The target is poly(rC) binding protein 4 from Sarcopterygii, possibly a single domain of it: LSVGIETGAQTSCQELLIPNDVIGCVIGRQGSKINEIRQMSGAQIKIGNQTEGTNDRHVTITGNPLSISLAQYLITTWLSSEYT

The starting binder is an antibody Fv: VH: QVQLQQSDAELVKPGASVKISCKASGYNFTFDPIHWAKQKPEQGLEWIGYILQVNGYTKYNEKFKGKATLTADKSSSTAYMQLNSLTSEDSAVYFCKRERNAHWGQGTTLTVSS VL: DIQMTQSPASLSVSVGETVTITCRASENVYNRFAWYQQKQGKSPQLLVYAAGNLADGVPSRFSGSGSGTQYSLKINSLQSEDFGSYYCQHYYSPRLTFGGGTRLEIK

Binder residues are marked HC (heavy chain) or LC (light chain) and numbered sequentially along each chain, not by an antibody scheme. Unmarked residues are the target's.

The site is largely helical. The HC covers a hydrophobic patch of Met40, Leu66, Leu70 and Tyr73, while the LC meets Cys25, Lys33, Trp78 and the target's C-terminal tail. Both chains reach Glu36.

Each step mutates the best design so far, called the parent. All structures and outcomes here are computed, not measured in an assay.

## Step 1: LC Pro94

With LC Pro94 to Phe installed, the design is predicted to be a better binder. In CDR-L3, proline rests only against Trp78. The phenyl ring keeps that contact and also reaches Lys33, Glu36, Ile37, Met40 and Leu74, probably filling a largely hydrophobic hollow between helices. This variant becomes the parent.

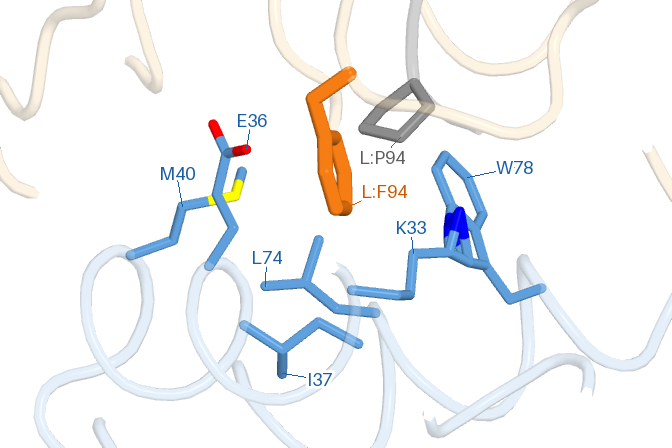
LC Pro94 to Phe, with the old side chain gray, the new one orange, and target Lys33, Glu36, Ile37, Met40, Leu74 and Trp78 blue. Here and below, any dashes link polar atoms that lie close in one sampled model; the discussion ignores those that don't recur across predictions.

## Step 2: HC Arg100

HC Arg100 to Lys leaves predicted affinity about level. Both residues lie against Thr77 from CDR-H3, but lysine drops the hydrogen bond to the Glu82 backbone, which appears to matter little. The parent stays.

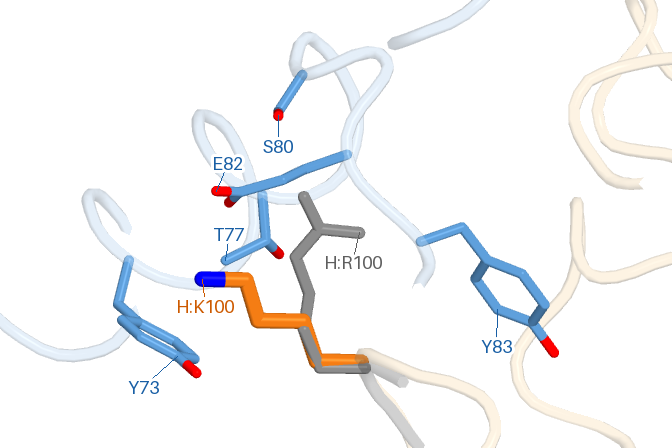
HC Arg100 to Lys near target Thr77 and Glu82.

## Step 3: CDR-H2 and CDR-L1

The variant with HC Tyr50 to Met, HC Tyr57 to Leu, LC Tyr30 to Leu and LC Arg32 to Tyr is predicted to bind far less strongly than the parent. Both HC replacements still touch Met40 but lack the hydroxyls that bond to Glu36 and Gln39. LC Leu30 leaves Cys25, and LC Tyr32 keeps arginine's bond to the Trp78 backbone but not those to Leu79 and Ser80. Lost polar contacts may explain the drop, although others form nearby.

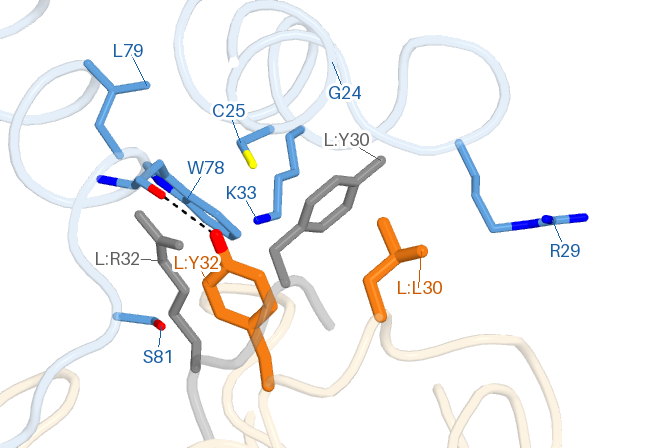
LC Arg32 to Tyr and LC Tyr30 to Leu, with target Cys25, Arg29, Trp78 and Leu79.

## Step 4: CDR-H2, CDR-L1 and CDR-L3

Combining HC Tyr57 to Glu, LC Tyr30 to Val, LC Arg32 to Leu and LC Ser93 to Phe gives a much weaker predicted binder. The complex cannot be placed reliably, so the new contacts are unknown. Leucine cannot replace arginine's hydrogen bonds to the target backbone, and glutamate puts a charge where a ring covered Gln39 and Met40. Either could contribute.

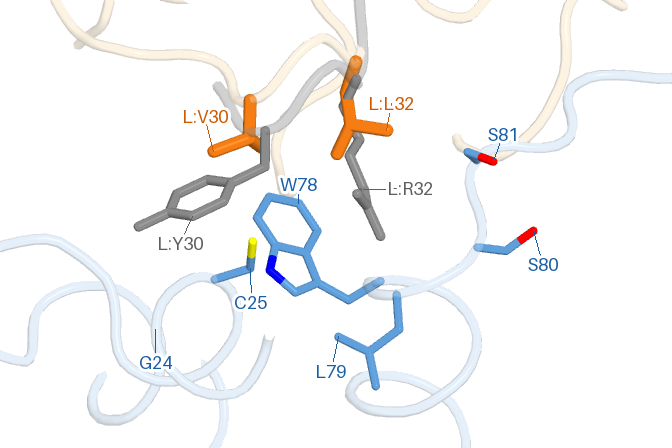
LC Arg32 to Leu and LC Tyr30 to Val, with target Cys25 and Trp78 through Ser81.

## Step 5: LC Tyr92

With LC Tyr92 to Met in place, the binder is expected to match the parent. Methionine keeps the Cys25 packing and the main-chain bond to Lys33, while giving up Lys33 packing and hydrogen bonds to Cys25 and Trp78. Tyrosine thus seems replaceable here, but the mutation is not carried forward.

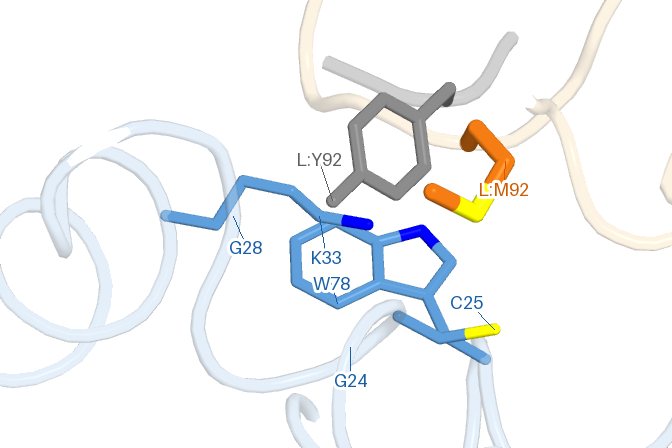
LC Tyr92 to Met beside target Cys25, Lys33 and Trp78.

## Step 6: LC Phe94

LC Phe94 to Gly brings a loss of predicted affinity. Glycine only grazes Lys33 and Trp78, and the packing against Glu36, Ile37, Met40 and Leu74 disappears. This supports the idea that the hollow rewards hydrophobic bulk. Phenylalanine stays.

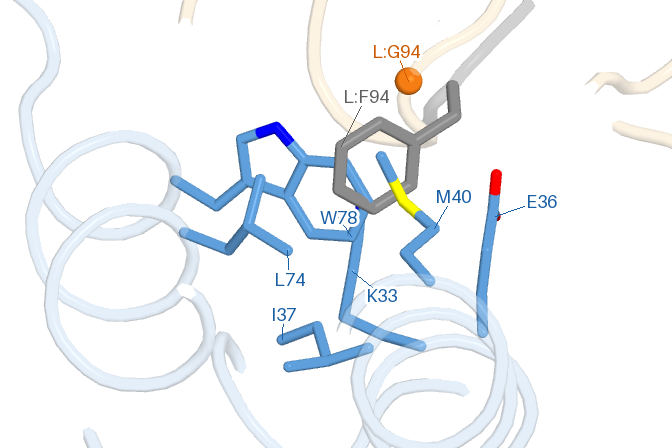
LC Phe94 to Gly among target Lys33, Ile37, Met40, Leu74 and Trp78.

## Step 7: CDR-H1, CDR-L2 and CDR-L3

A variant carrying HC Asp32 to Thr, LC Ala50 to Arg, LC Tyr91 to Phe and LC Tyr92 to Leu is modelled as binding less strongly than the parent. HC Thr32 gains a hydrogen bond to Tyr73, and LC Arg50 sits against Ser81 as alanine did. LC Phe91 and LC Leu92 preserve their packing but lose hydrogen bonds, the former to Ser81 and the latter to Cys25, Lys33 and Trp78. These losses may add up, though none is isolated.

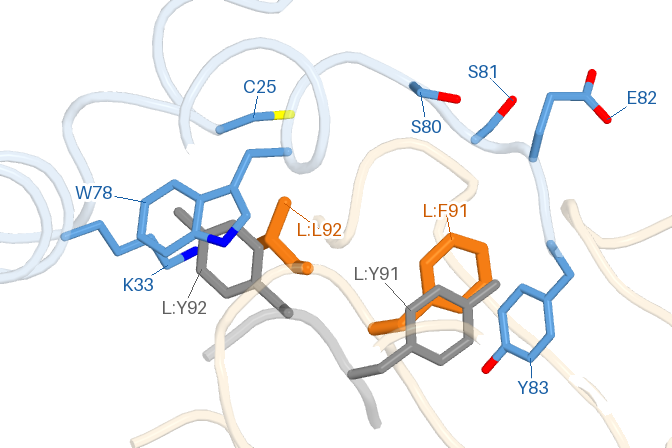
LC Tyr92 to Leu and LC Tyr91 to Phe, with target Cys25, Lys33, Ser81 and Tyr83.

## Step 8: HC Asn101

HC Asn101 to Gly makes a binder predicted to be as effective as the parent. Asparagine leans on Tyr83, whereas glycine hydrogen-bonds to it through the main chain. Some LC contacts with Ser81 and Tyr83 lapse, suggesting an even trade in how the tail is held. The parent is unchanged.

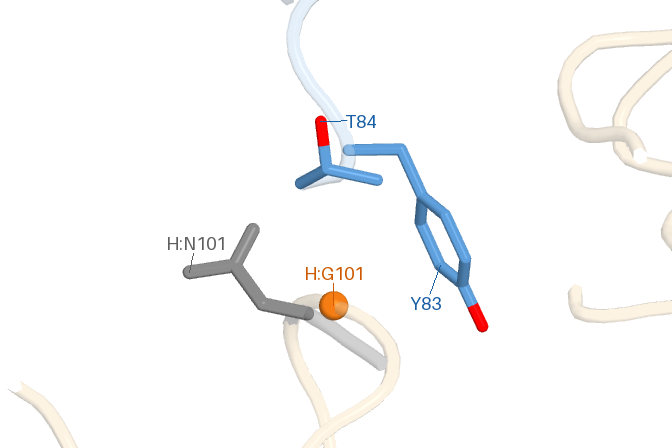
HC Asn101 to Gly beside target Tyr83 and Thr84.

## Step 9: HC Asp32

With HC Asp32 to Asn, the design is computed to be an equivalent binder. In the parent, aspartate only brushes Tyr73, while the neutral amide forms a hydrogen bond to it. Contacts with the tail also shift, with both gains and losses. An added bond need not improve the whole interface, and the parent stays.

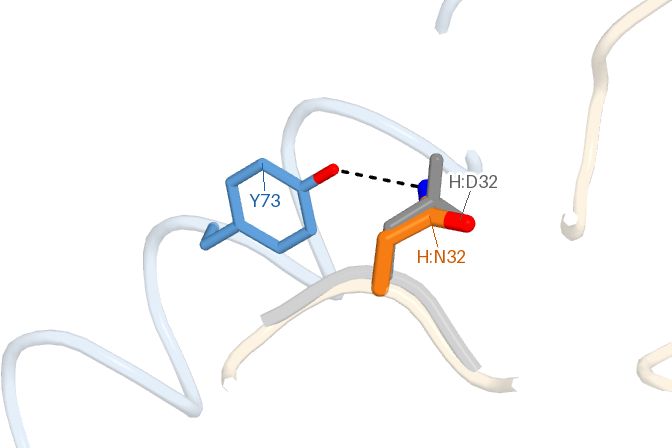
HC Asp32 to Asn beside target Tyr73.

## Step 10: CDR-H2, CDR-H3, CDR-L1 and CDR-L3

Together, HC Asn55 to Ile, HC Ala102 to Met, LC Tyr30 to Leu and LC Gln89 to Asn cause a large loss of predicted affinity. Isoleucine cannot make asparagine's hydrogen bond to the Met40 backbone. HC Met102 still touches Tyr83 but loses the main-chain bond to it, and the shorter LC Asn89 no longer reaches it. LC Leu30 retains contact with Cys25 and adds Gly24. A poorer hold on Met40 and Tyr83 is a plausible cause.

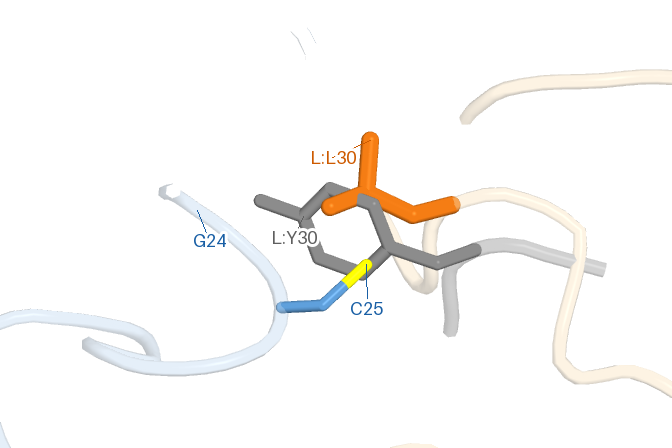
LC Tyr30 to Leu beside target Gly24 and Cys25.

## Step 11: HC Leu52

The HC Leu52 to Asp variant is expected to bind far more weakly than the parent. Leucine in CDR-H2 nestles against Met40 and Leu70, and with aspartate no dependable binding arrangement emerges. The likely reason is the cost of burying a carboxylate against nonpolar side chains.

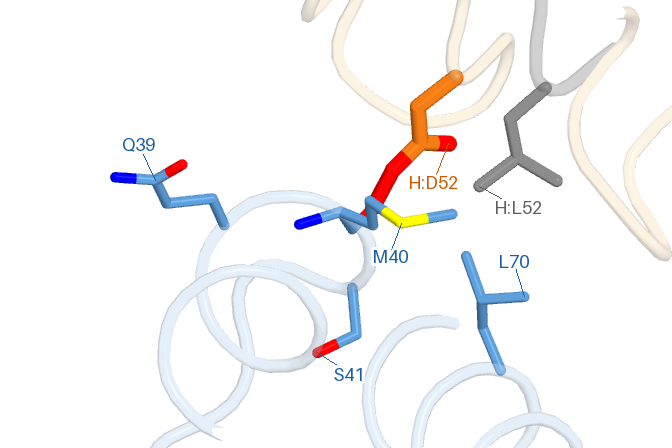
HC Leu52 to Asp, with target Met40 and Leu70.

## Step 12: CDR-H1, CDR-H2, CDR-L1 and CDR-L3

HC Phe31 to Tyr, HC Tyr50 to Arg, LC Tyr30 to Lys and LC Tyr91 to Phe together make a much weaker predicted binder. Its position on the target is too uncertain to assign contacts. In the parent, HC Phe31 covers Leu66, Ser69, Leu70 and Tyr73, HC Tyr50 spans Glu36 and Met40, and LC Tyr30 meets Cys25. Added polarity may disrupt this packing, and LC Phe91 lacks the hydroxyl that bonds to Ser81.

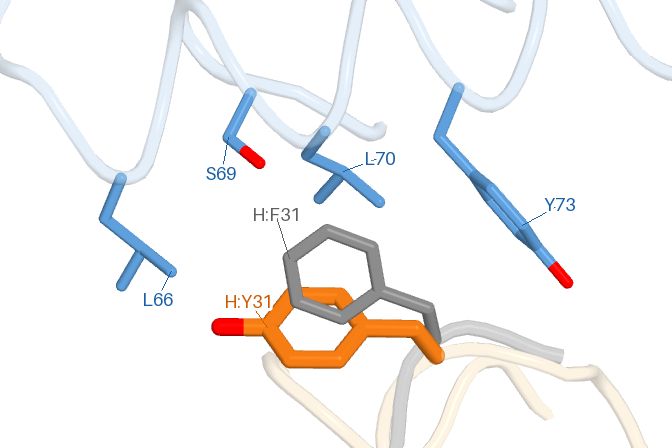
HC Phe31 to Tyr, with target Leu66, Ser69, Leu70 and Tyr73.

## Step 13: CDR-H2, CDR-H3, CDR-L1 and CDR-L3

With HC Asn55 to Phe, HC Arg100 to Leu, LC Glu27 to Tyr and LC Tyr92 to Asp installed, the binder is predicted to be far inferior. In the parent, HC Asn55, HC Arg100 and LC Tyr92 bond to the backbones of Met40, Glu82 and Cys25 respectively, and LC Glu27 lies against Arg29. Each mutation changes the chemistry sharply, but without a trustworthy structure the cause remains open.

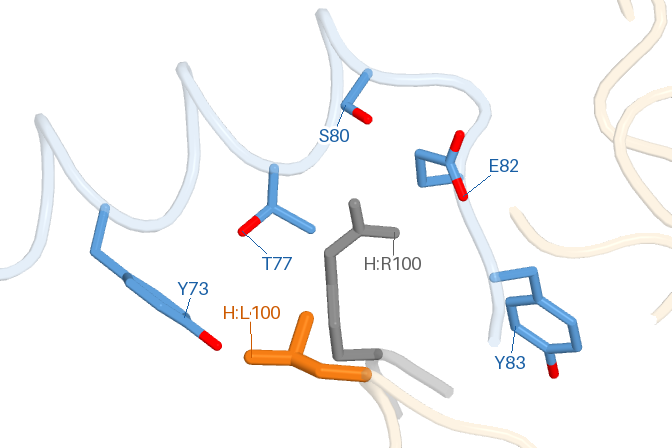
HC Arg100 to Leu, laid onto the parent's pose, near target Thr77 and Glu82.

## Step 14: CDR-H2, CDR-H3 and CDR-L1

The combination of HC Leu52 to Val, HC Arg100 to Lys, HC Asn101 to Ser and LC Tyr30 to Thr yields a gain in predicted affinity and becomes the parent. HC Lys100 trades the Glu82 bond for bonds to the Thr77 and Ser80 backbones, lies along Ser81 and Tyr83, and pairs its main chain with Thr84. HC Ser101 touches Thr84 instead of Tyr83, and HC Ala102 gains a backbone bond to Thr84. Meanwhile HC Val52 keeps Met40 but loses Leu70, and LC Thr30 has no lasting contact.

A closer fit between CDR-H3 and the tail probably outweighs these losses. Lysine alone is neutral in step 2, so the credit belongs to the combination.

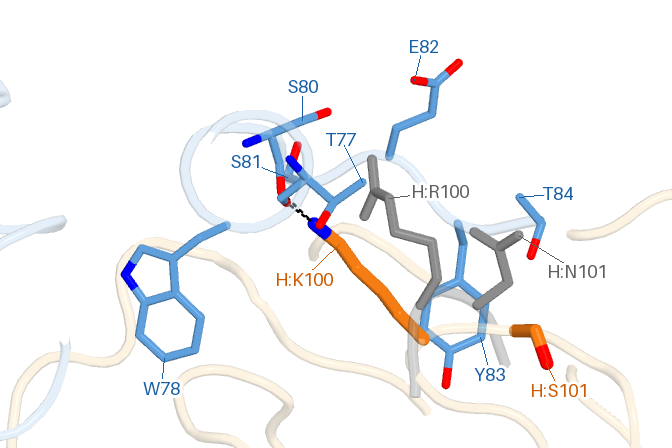
HC Arg100 to Lys and HC Asn101 to Ser, with target Thr77 and Ser80 through Thr84.

## Step 15: CDR-H2 and CDR-L3

The variant with HC Tyr50 to Met, LC Tyr92 to Pro, LC Ser93 to Leu and LC Phe94 to Leu is computed to bind far less strongly than the new parent. HC Met50 loses Glu36 and Met40, and LC Pro92 exchanges Lys33 for Trp78. LC Leu93 gains packing on Leu74, Thr77 and Trp78, but LC Leu94 reaches only Met40 and Leu74. The new packing apparently cannot replace the lost rings and hydrogen bonds.

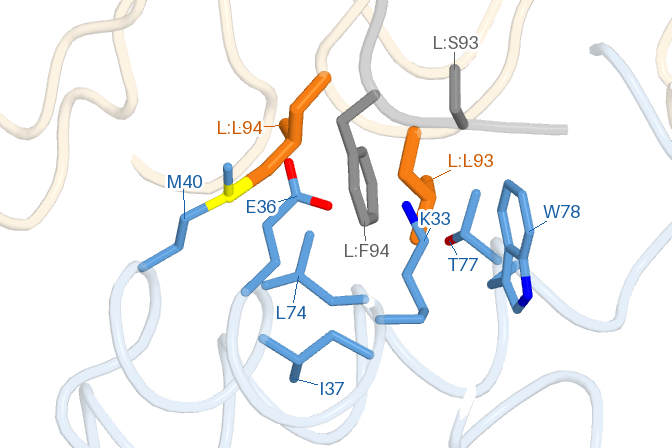
LC Phe94 to Leu and LC Ser93 to Leu, with target Met40, Leu74, Thr77 and Trp78.

## Step 16: LC Asn53

LC Asn53 to Lys gives a binder predicted to be about as effective as the parent. The CDR-L2 asparagine has no stable target contact, while lysine forms a salt bridge with Glu82. The ion pair may only repay the cost of shedding water and ordering a flexible side chain. The mutation is not kept.

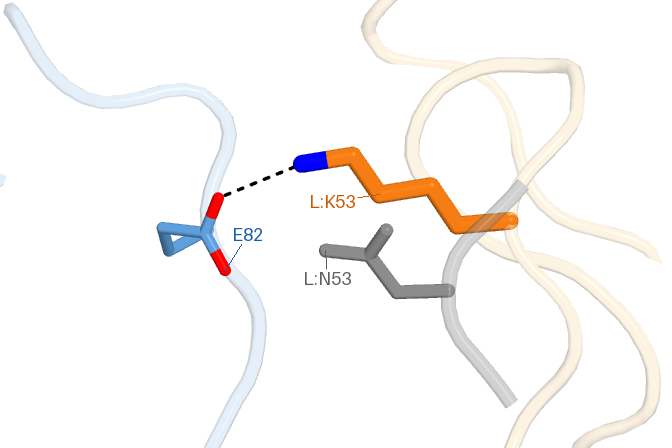
LC Asn53 to Lys beside target Glu82.

## The resulting design

The best design comes from step 14, has a confidently modelled interface, and is predicted to bind better than the start. It carries HC Leu52 to Val, HC Arg100 to Lys, HC Asn101 to Ser, LC Tyr30 to Thr and LC Pro94 to Phe.

Its sequence is: VH: QVQLQQSDAELVKPGASVKISCKASGYNFTFDPIHWAKQKPEQGLEWIGYIVQVNGYTKYNEKFKGKATLTADKSSSTAYMQLNSLTSEDSAVYFCKREKSAHWGQGTTLTVSS VL: DIQMTQSPASLSVSVGETVTITCRASENVTNRFAWYQQKQGKSPQLLVYAAGNLADGVPSRFSGSGSGTQYSLKINSLQSEDFGSYYCQHYYSFRLTFGGGTRLEIK

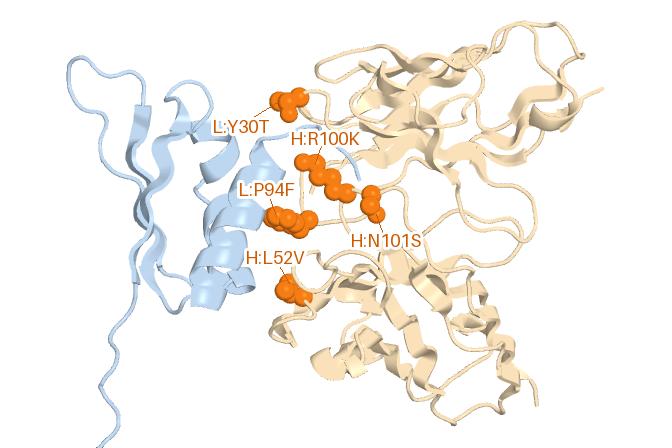
The whole final complex, with the target pale blue, the binder pale orange and side chains that differ from the start as orange spheres.

## What the target wants

The predictions most clearly favor a large hydrophobic residue at LC 94, where phenylalanine fits among Ile37, Met40, Leu74 and Trp78. They also favor nonpolar cover for the neighboring patch, from leucine or valine at HC 52 and probably from HC Phe31.

Around this core, the favored designs keep polar partners: HC Tyr50 and LC Arg95 for Glu36, HC Tyr57 for Gln39, HC Asn55 and LC Arg32 for target backbone, and LC Gln89 and LC Tyr91 for the tail. HC Lys100, HC Ser101 and HC Ala102 hold the tail out to Thr84. Support for these positions comes from contacts and combined mutations, so their separate weights are uncertain.

The predictions argue against aspartate at HC 52, glycine at LC 94, and removing several hydrogen-bonding side chains at once. LC 92 tolerates methionine and LC 30 need not touch the target, while an extra polar contact from HC 32 or LC 53 brings no clear predicted gain on its own.